The target is Stage V sporulation protein G from Bacillota.

Target sequence: MKQAPDPTLTSQRETLPMQVDVKIHSLHASGPVLADASVNLNGCFAIRGVKVVEGSNGPFVSMPSYKGRDGYKDICFPCTKEFHQQFHQAVLDAYQQTLAQIPQRQQEGQSQDAPPAPEMKM

Starting minibinder: SAREQLLAILKSFFRNAKEIFAEIKELLEEAETEEERREYERQRRELYEHAEAQKPAFAAVSPELAREFLEFLREMAS

Predicted structure:
Amino acid sequence: MKQAPDPTLTSQRETLPMQVDVKIHSLHASGPVLADASVNLNGCFAIRGVKVVEGSNGPFVSMPSYKGRDGYKDICFPCTKEFHQQFHQAVLDAYQQTLAQIPQRQQEGQSQDAPPAPEMKM
Amino acid sequence: SAREQLLAILKSFFRNAKEIFAEIKELLEEAETEEERREYERQRRELYEHAEAQKPAFAAVSPELAREFLEFLREMAS
Repeated sequence: MKQAPDPTLTSQRETLPMQVDVKIHSLHASGPVLADASVNLNGCFAIRGVKVVEGSNGPFVSMPSYKGRDGYKDICFPCTKEFHQQFHQAVLDAYQQTLAQIPQRQQEGQSQDAPPAPEMKM
Repeated sequence: SAREQLLAILKSFFRNAKEIFAEIKELLEEAETEEERREYERQRRELYEHAEAQKPAFAAVSPELAREFLEFLREMAS
């Protein structure tokens, strides 16, 4: 049915994802910490000390944490699976975009020196 | 809603900060070396600075929680 009056549309506006703004502050060529980041939620909540970390199952996002008796405790964490996925993906996407901006010595056709007509691939 | 999700993460932050602060105090009392004390004091300072940075978020989202949070910040600073 066309435009059925649908509570889903109203719910959709009320459930729009939180705004997640990621800034990558540094990248590391190797080591357990691959990147340092901060995340701002809705322009007002500033999460500092977020990291991208090399794990046994690939890179993952580490929240700011403090070492207690039984290991590390995160100061905060996403409250729903949806927010967790949004947060995680936003940080990893920012990391990948920042990596893609770095020229690599072994690139054969991906030099940022591309000619002015210039869609050289990276 | 995004406001409700932000409120939930702020409540989580506050709860976890209180737990972490309490544990740091216990670890400081139990510390046997200056190196341990310096590390726990460093963590307490980092926790305080991180928490203080969130004052605008608490004020914007929940004035009631903001009052409790300010009292907690004062406790941490004392």

Every structure and binding effect described here is computed, not measured.

What happens with the binder mutations H50->M and Q54->N, when H50 touches the target's R48 and P64, Q54 touches its F45, and they hydrogen-bond to the backbone of R48 and A46 respectively? The pair is predicted to impair binding. N54 keeps the old contacts, but M50 turns toward the target's I75 and C76. Methionine's side chain cannot replace the bond to R48, which is the likely cost.

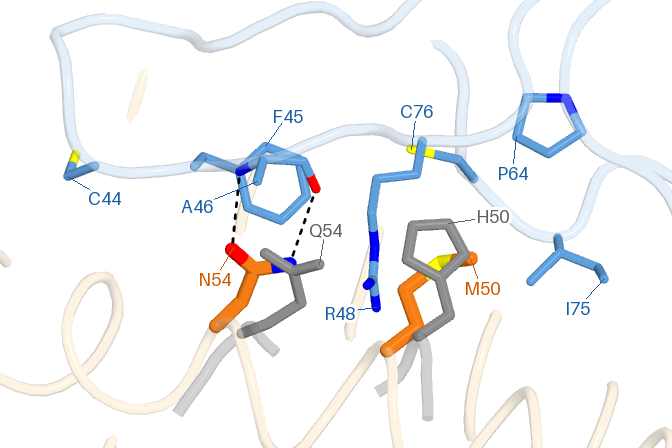
H50->M and Q54->N, with old side chains gray, new ones orange, and target residues including A46, R48 and I75 blue. Only one of the repeated predictions is pictured each time, with dashes for its possible hydrogen bonds; the text goes by what most predictions agree on, which may be fewer bonds.

What if Q54->N comes instead with H50->Q, Q5->L and E46->D, where Q5 grazes the target's M18 and F83, and E46 its Y66? This mutant is expected to be a stronger binder and becomes the current lead. Q50 preserves the R48 backbone bond, L5 settles against M18, and D46 against Y66. Keeping the polar bond while tightening other contacts probably explains the gain.

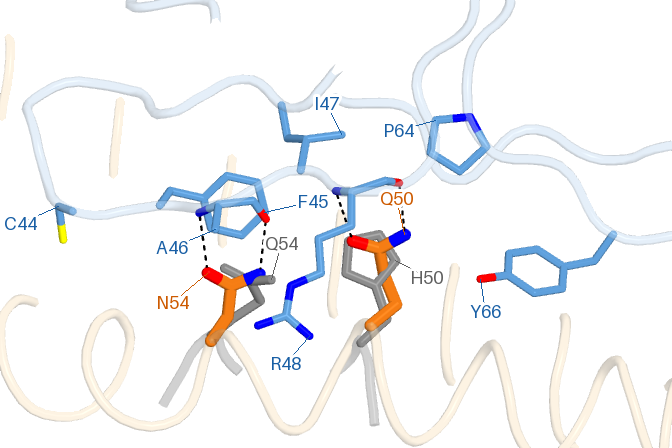
H50->Q and Q54->N beside the target's F45, A46 and R48.

How do I9->W, L10->M and L47->W fare, given that I9 sits among the target's L41, F45, F77 and F83, L10 meets F45, and L47 meets Y66? The predicted effect is negative. W9 reaches further across the hydrophobic patch, but W47 leaves Y66 for the target's I75, and the binder's L5 loses the target's M18. The tryptophans may be too bulky together.

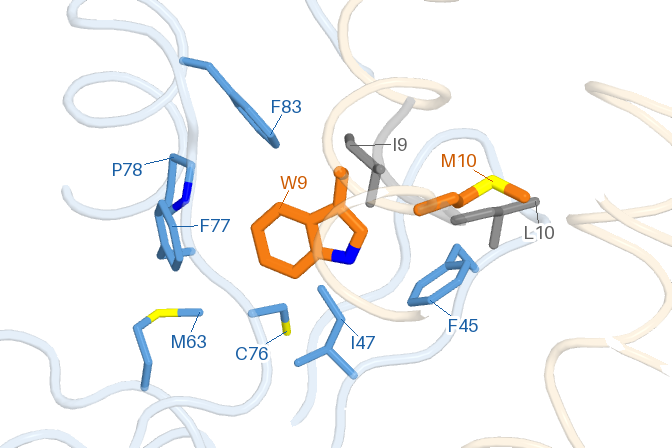
I9->W and L10->M near the target's F45, F77 and F83.

What about L27->Q and D46->W, replacing residues that rest on the target's G68 and R69, and on its Y66, respectively? They are expected to hurt. Q27 only brushes R69, while W46 spreads over the target's S65, Y66, I75 and M120. The binder's Q43 loses its bond to the target's K67 backbone, perhaps displaced by the large ring.

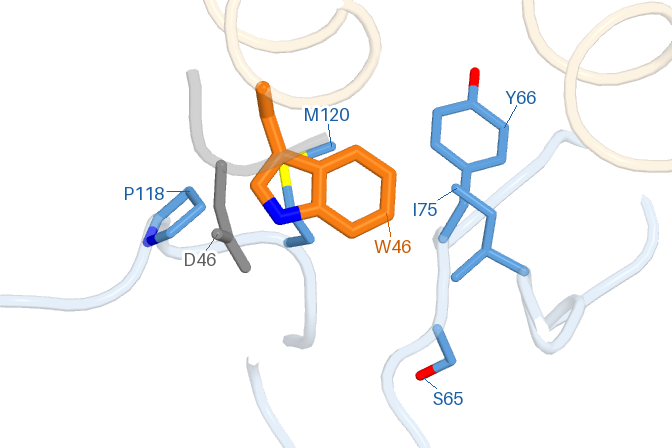
D46->W among the target's S65, Y66, I75 and M120.

What follows from L10->P, E49->W, A53->S and N54->F, when L10 touches the target's F45, E49 and A53 skim its R48, and N54 bonds to its A46 backbone? Binding is predicted to be far worse, and the binder cannot be placed reliably. Proline probably disrupts the first helix, and phenylalanine cannot supply asparagine's hydrogen bond.

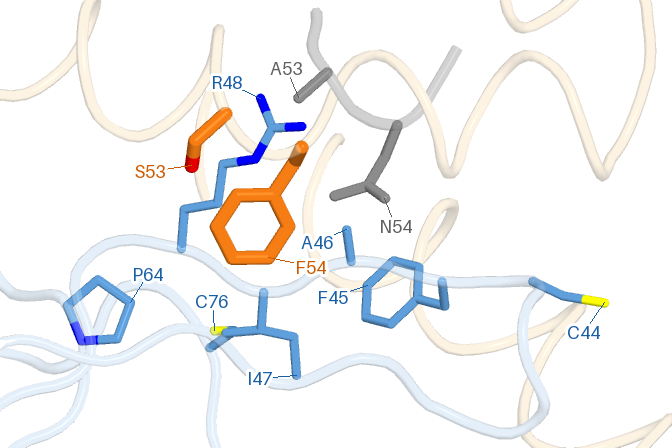
N54->F and A53->S with the target's F45, A46 and R48.

How does the target's Y66 to R69 stretch respond to L27->W, Q43->W and D46->V, where L27 meets G68 and R69, Q43 bonds to the K67 backbone, and D46 meets Y66? The mutant is expected to be a much weaker binder. With no dependable model of the complex, crowding and loss of the Q43 bond are only plausible causes.

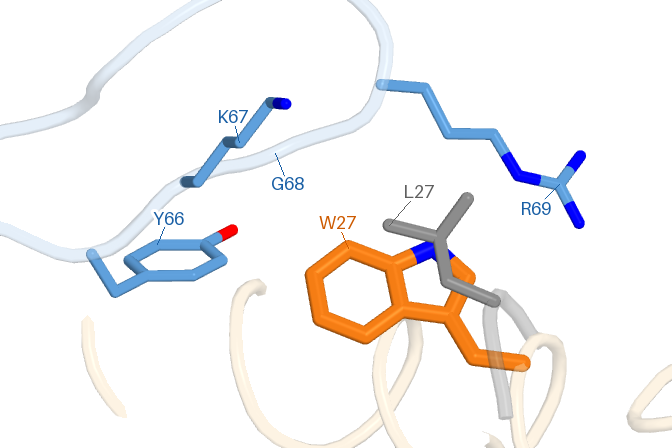
L27->W with the target's Y66 through R69.

What do L5->Q, A17->E and D46->N do, given that L5 lies against the target's M18, A17 just reaches I75, and D46 leans on Y66? They are predicted to impair binding severely. The binder shifts, the new side chains make only glancing contact, and its F13 loses the target's I75. Polar groups beside hydrophobic M18 and I75 may be responsible.

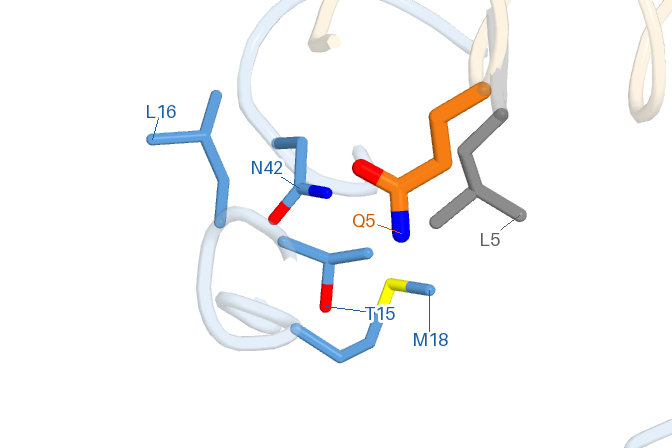
L5->Q near the target's L16, M18 and N42, with the old binder laid onto the new pose.

And L5->K, S12->Y, L47->Y and A53->G, where L5 touches the target's M18, S12 bonds to its C76 backbone, L47 touches Y66, and A53 lies near R48? The predicted effect is strongly negative, and no trustworthy arrangement emerges. Charge beside M18, bulky rings and a helix-loosening glycine could each contribute.

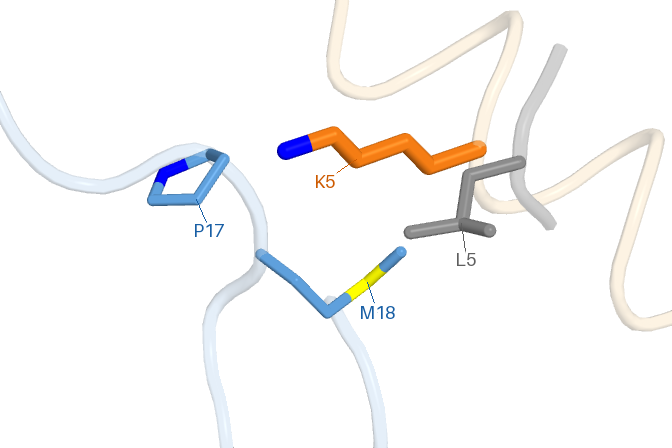
L5->K beside the target's P17 and M18.

What comes of F13->E and D46->I, when F13 covers the target's F45 and I75, and D46 adjoins its Y66? The pair is expected to hurt greatly, leaving the binder's position uncertain. Burying a carboxylate in a hydrophobic patch is a likely penalty, although I46 may share the blame.

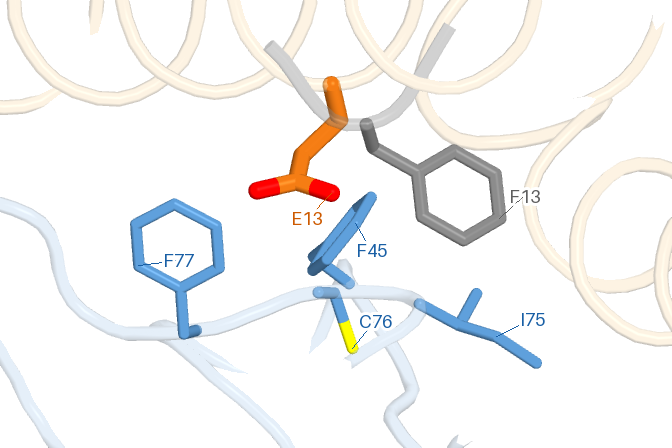
F13->E with the target's F45, I75 and C76.

What if F13->M comes with Q43->W, L47->Q and A53->W, altering contacts with the target's F45 and I75, K67, Y66 and, faintly, R48? This mutant is predicted to bind far worse. Its contacts cannot be read with confidence, but giving up an aromatic ring, a backbone bond and a leucine together probably removes too much support.

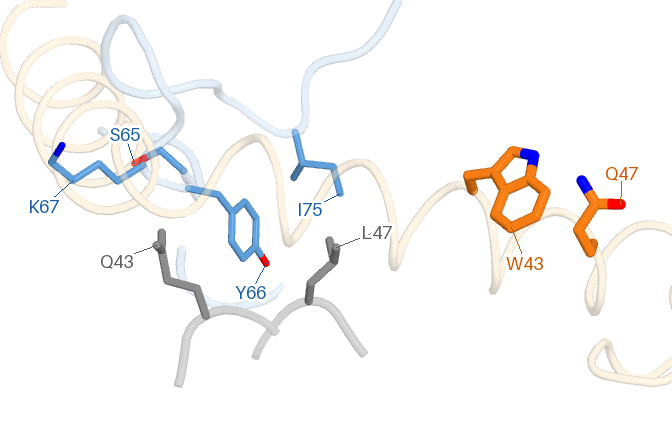
Q43->W and L47->Q near the target's Y66 and K67, with the mutant laid onto the earlier design's pose.

Where do L6->V and N16->Y lead, with L6 touching the target's M18 and N16 bonded to its C76 backbone? A much weaker binder is expected. V6 moves to the target's C44, and Y16 bonds to its D74 backbone. The binder's I9 and F13 lose the target's F83 and I75 respectively, suggesting that the hydrophobic center is unsettled.

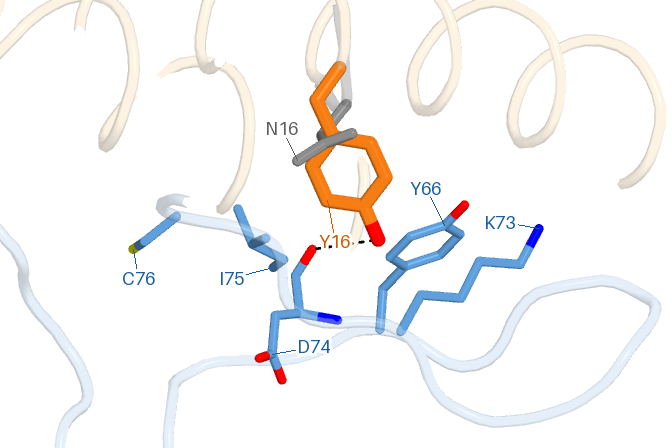
N16->Y beside the target's D74, I75 and C76.

How about S12->D, D46->S and A57->G, where S12 bonds to the target's C76 backbone, D46 meets Y66, and A57 meets C44 and F45? Predicted binding hardly changes, and the current lead stays. D12 and G57 nearly lose contact, but S46 hydrogen-bonds to Y66 and the binder's V61 reaches C44, which may compensate.

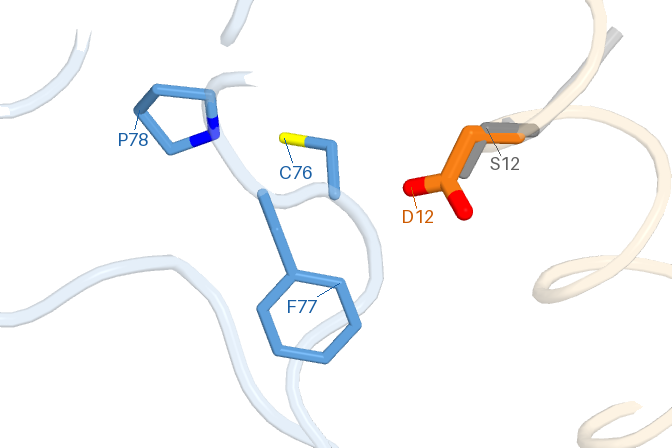
S12->D near the target's C76, F77 and P78.

What is the effect of E26->W, D46->V and A53->Q, given E26's salt bridge to the target's R69, D46's contact with Y66, and A53's light touch on R48? They are expected to hurt badly. Q53 gains a hydrogen bond to R48, but W26 merely rests against R69 and V46 finds no stable partner. The lost salt bridge and Y66 contact probably outweigh the gain.

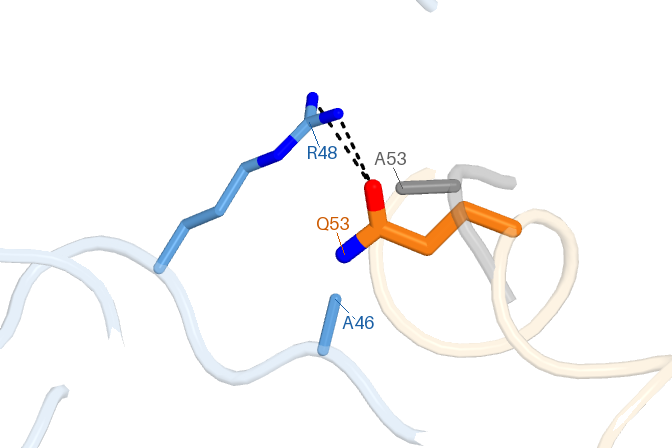
A53->Q beside the target's A46 and R48.

What happens with A2->S, S12->Q and L27->F, when A2 hovers near the target's N42, S12 bonds to its C76 backbone, and L27 lies on G68 and R69? They are predicted to improve binding, so this becomes the current lead. S2 hydrogen-bonds to N42, Q12 bonds to the target's F77 backbone, and F27 keeps the loop contacts, though the binder's E23 lets go there. The new polar bonds may supply the advantage.

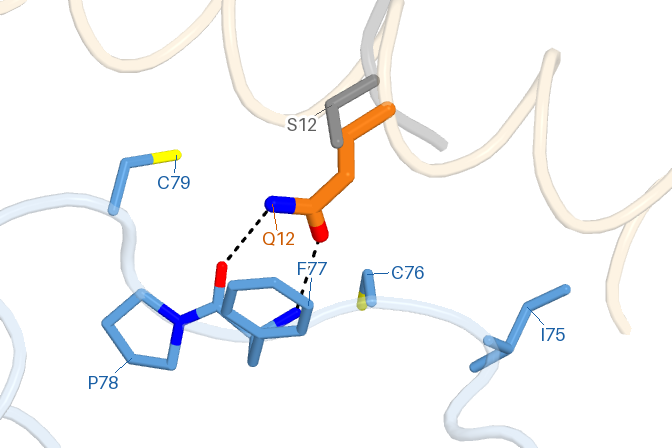
S12->Q along the target's C76, F77 and P78.

How do Q12->L and E30->Y compare, replacing that F77 backbone bond and a salt bridge to the target's R69? The mutant is predicted to bind worse. L12 still touches the target's C76 and F77 but lacks the bond, and Y30 has no lasting contact. Since the binder's E23 takes up a bridge to R69, position 12 seems the likelier cause.

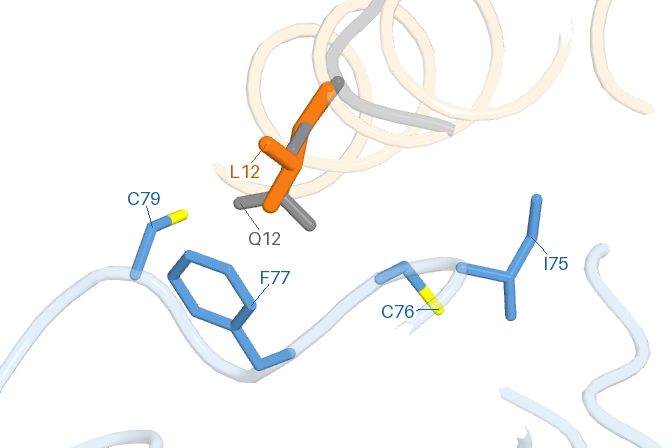
Q12->L beside the target's C76 and F77.

What about I20->V, E23->I, F27->W and E49->H, where I20 spans the target's Y66, K73 and I75, E23 grazes G68 and R69, F27 covers both, and E49's backbone bonds to R48? The predicted effect is negative. I23 gains loop contact and H49 keeps the bond, but V20 holds only Y66, W27 disengages, and the binder's E30 loses its salt bridge. Valine's shorter reach is one plausible reason.

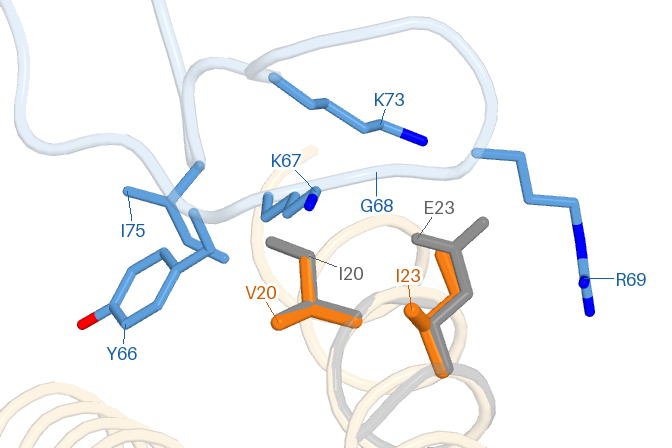
I20->V and E23->I near the target's Y66, R69, K73 and I75.

What do F27->D and E30->I change, given F27's contact with the target's G68 and R69 and E30's bridge to R69? Binding is expected to stay about level, so the current lead is retained. D27 scarcely reaches R69 and I30 has no steady partner, while the binder's N16 gains a bond to the target's K73. This edge of the interface appears fairly forgiving.

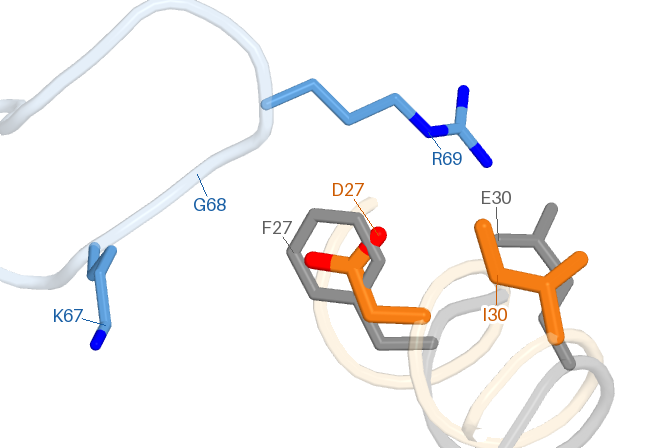
F27->D and E30->I with the target's K67, G68 and R69.

How do I9->F and L10->M fare, with I9 nestled among the target's L41, F45, C76 and F83, and L10 on F45? They are expected to help, and the mutant becomes the current lead. F9 adds the target's I47, F77 and P78, while M10 stays on F45. The ring probably fills the patch more fully. W9 reached the same residues in a mutant predicted to be weaker, so its extra bulk or the accompanying L47->W may have been the problem there.

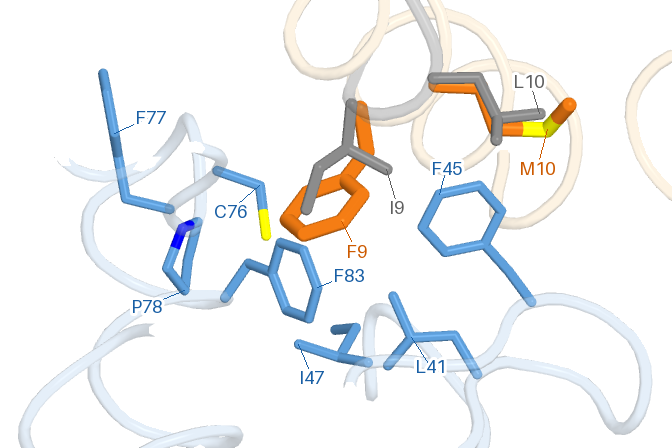
I9->F and L10->M among the target's L41, F45, I47, F77 and F83.

What results from E23->W and Q50->S, when E23 only skirts the target's G68 and R69, and Q50 bonds to its R48 backbone? The predicted effect is roughly neutral, and neither mutation is kept. S50 loses the bond, while W23 lies across the target's K67, G68 and K73, so a loss and a gain may cancel.

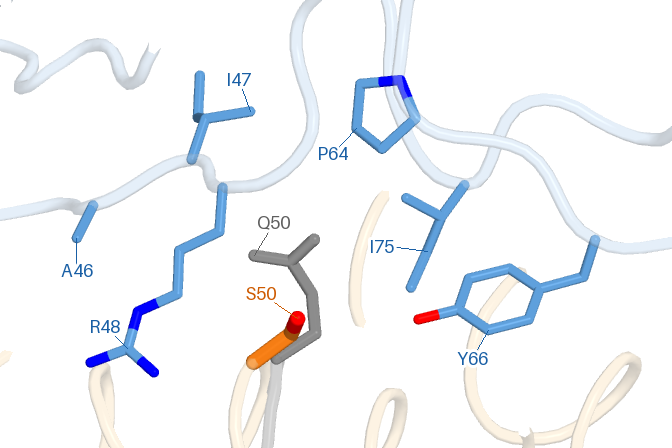
Q50->S near the target's R48, P64 and Y66.

The best design overall carries A2->S, Q5->L, I9->F, L10->M, S12->Q, L27->F, E46->D, H50->Q and Q54->N. It has a confidently modelled interface and is predicted to bind far better than the starting minibinder.

Final sequence: SSRELLLAFMKQFFRNAKEIFAEIKEFLEEAETEEERREYERQRRDLYEQAEANKPAFAAVSPELAREFLEFLREMAS

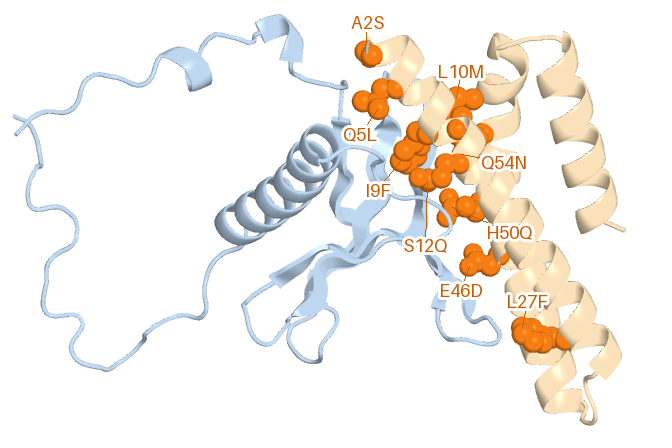
The whole final complex, with the target pale blue, the binder pale orange, and side chains that differ from the start as orange spheres.

The predictions favor a hydrophobic face on the binder's first helix: leucines at 5 and 6 against the target's M18, phenylalanine at 9 among its L41, F45, F77 and F83, phenylalanine at 13 over F45 and I75, and isoleucine at 20 between Y66 and I75. Around that face, they favor amide side chains that hydrogen-bond to exposed target backbone, with the binder's Q12, N16, Q43, Q50 and N54 reaching the target's F77, I75, K67, R48 and A46 respectively. The target's Y66 appears to suit leucine at binder position 47 and aspartate or serine at 46, and its R69 a glutamate at 26, while positions 27 and 30 seem less demanding.

Because the mutations come in groups, these individual preferences are inferences. On that basis, the predictions argue against charges on the hydrophobic face, proline within a helix, bulky aromatics at binder positions 16, 43 and 47, hydrophobic residues at 46, and surrendering a backbone hydrogen bond without a compensating contact.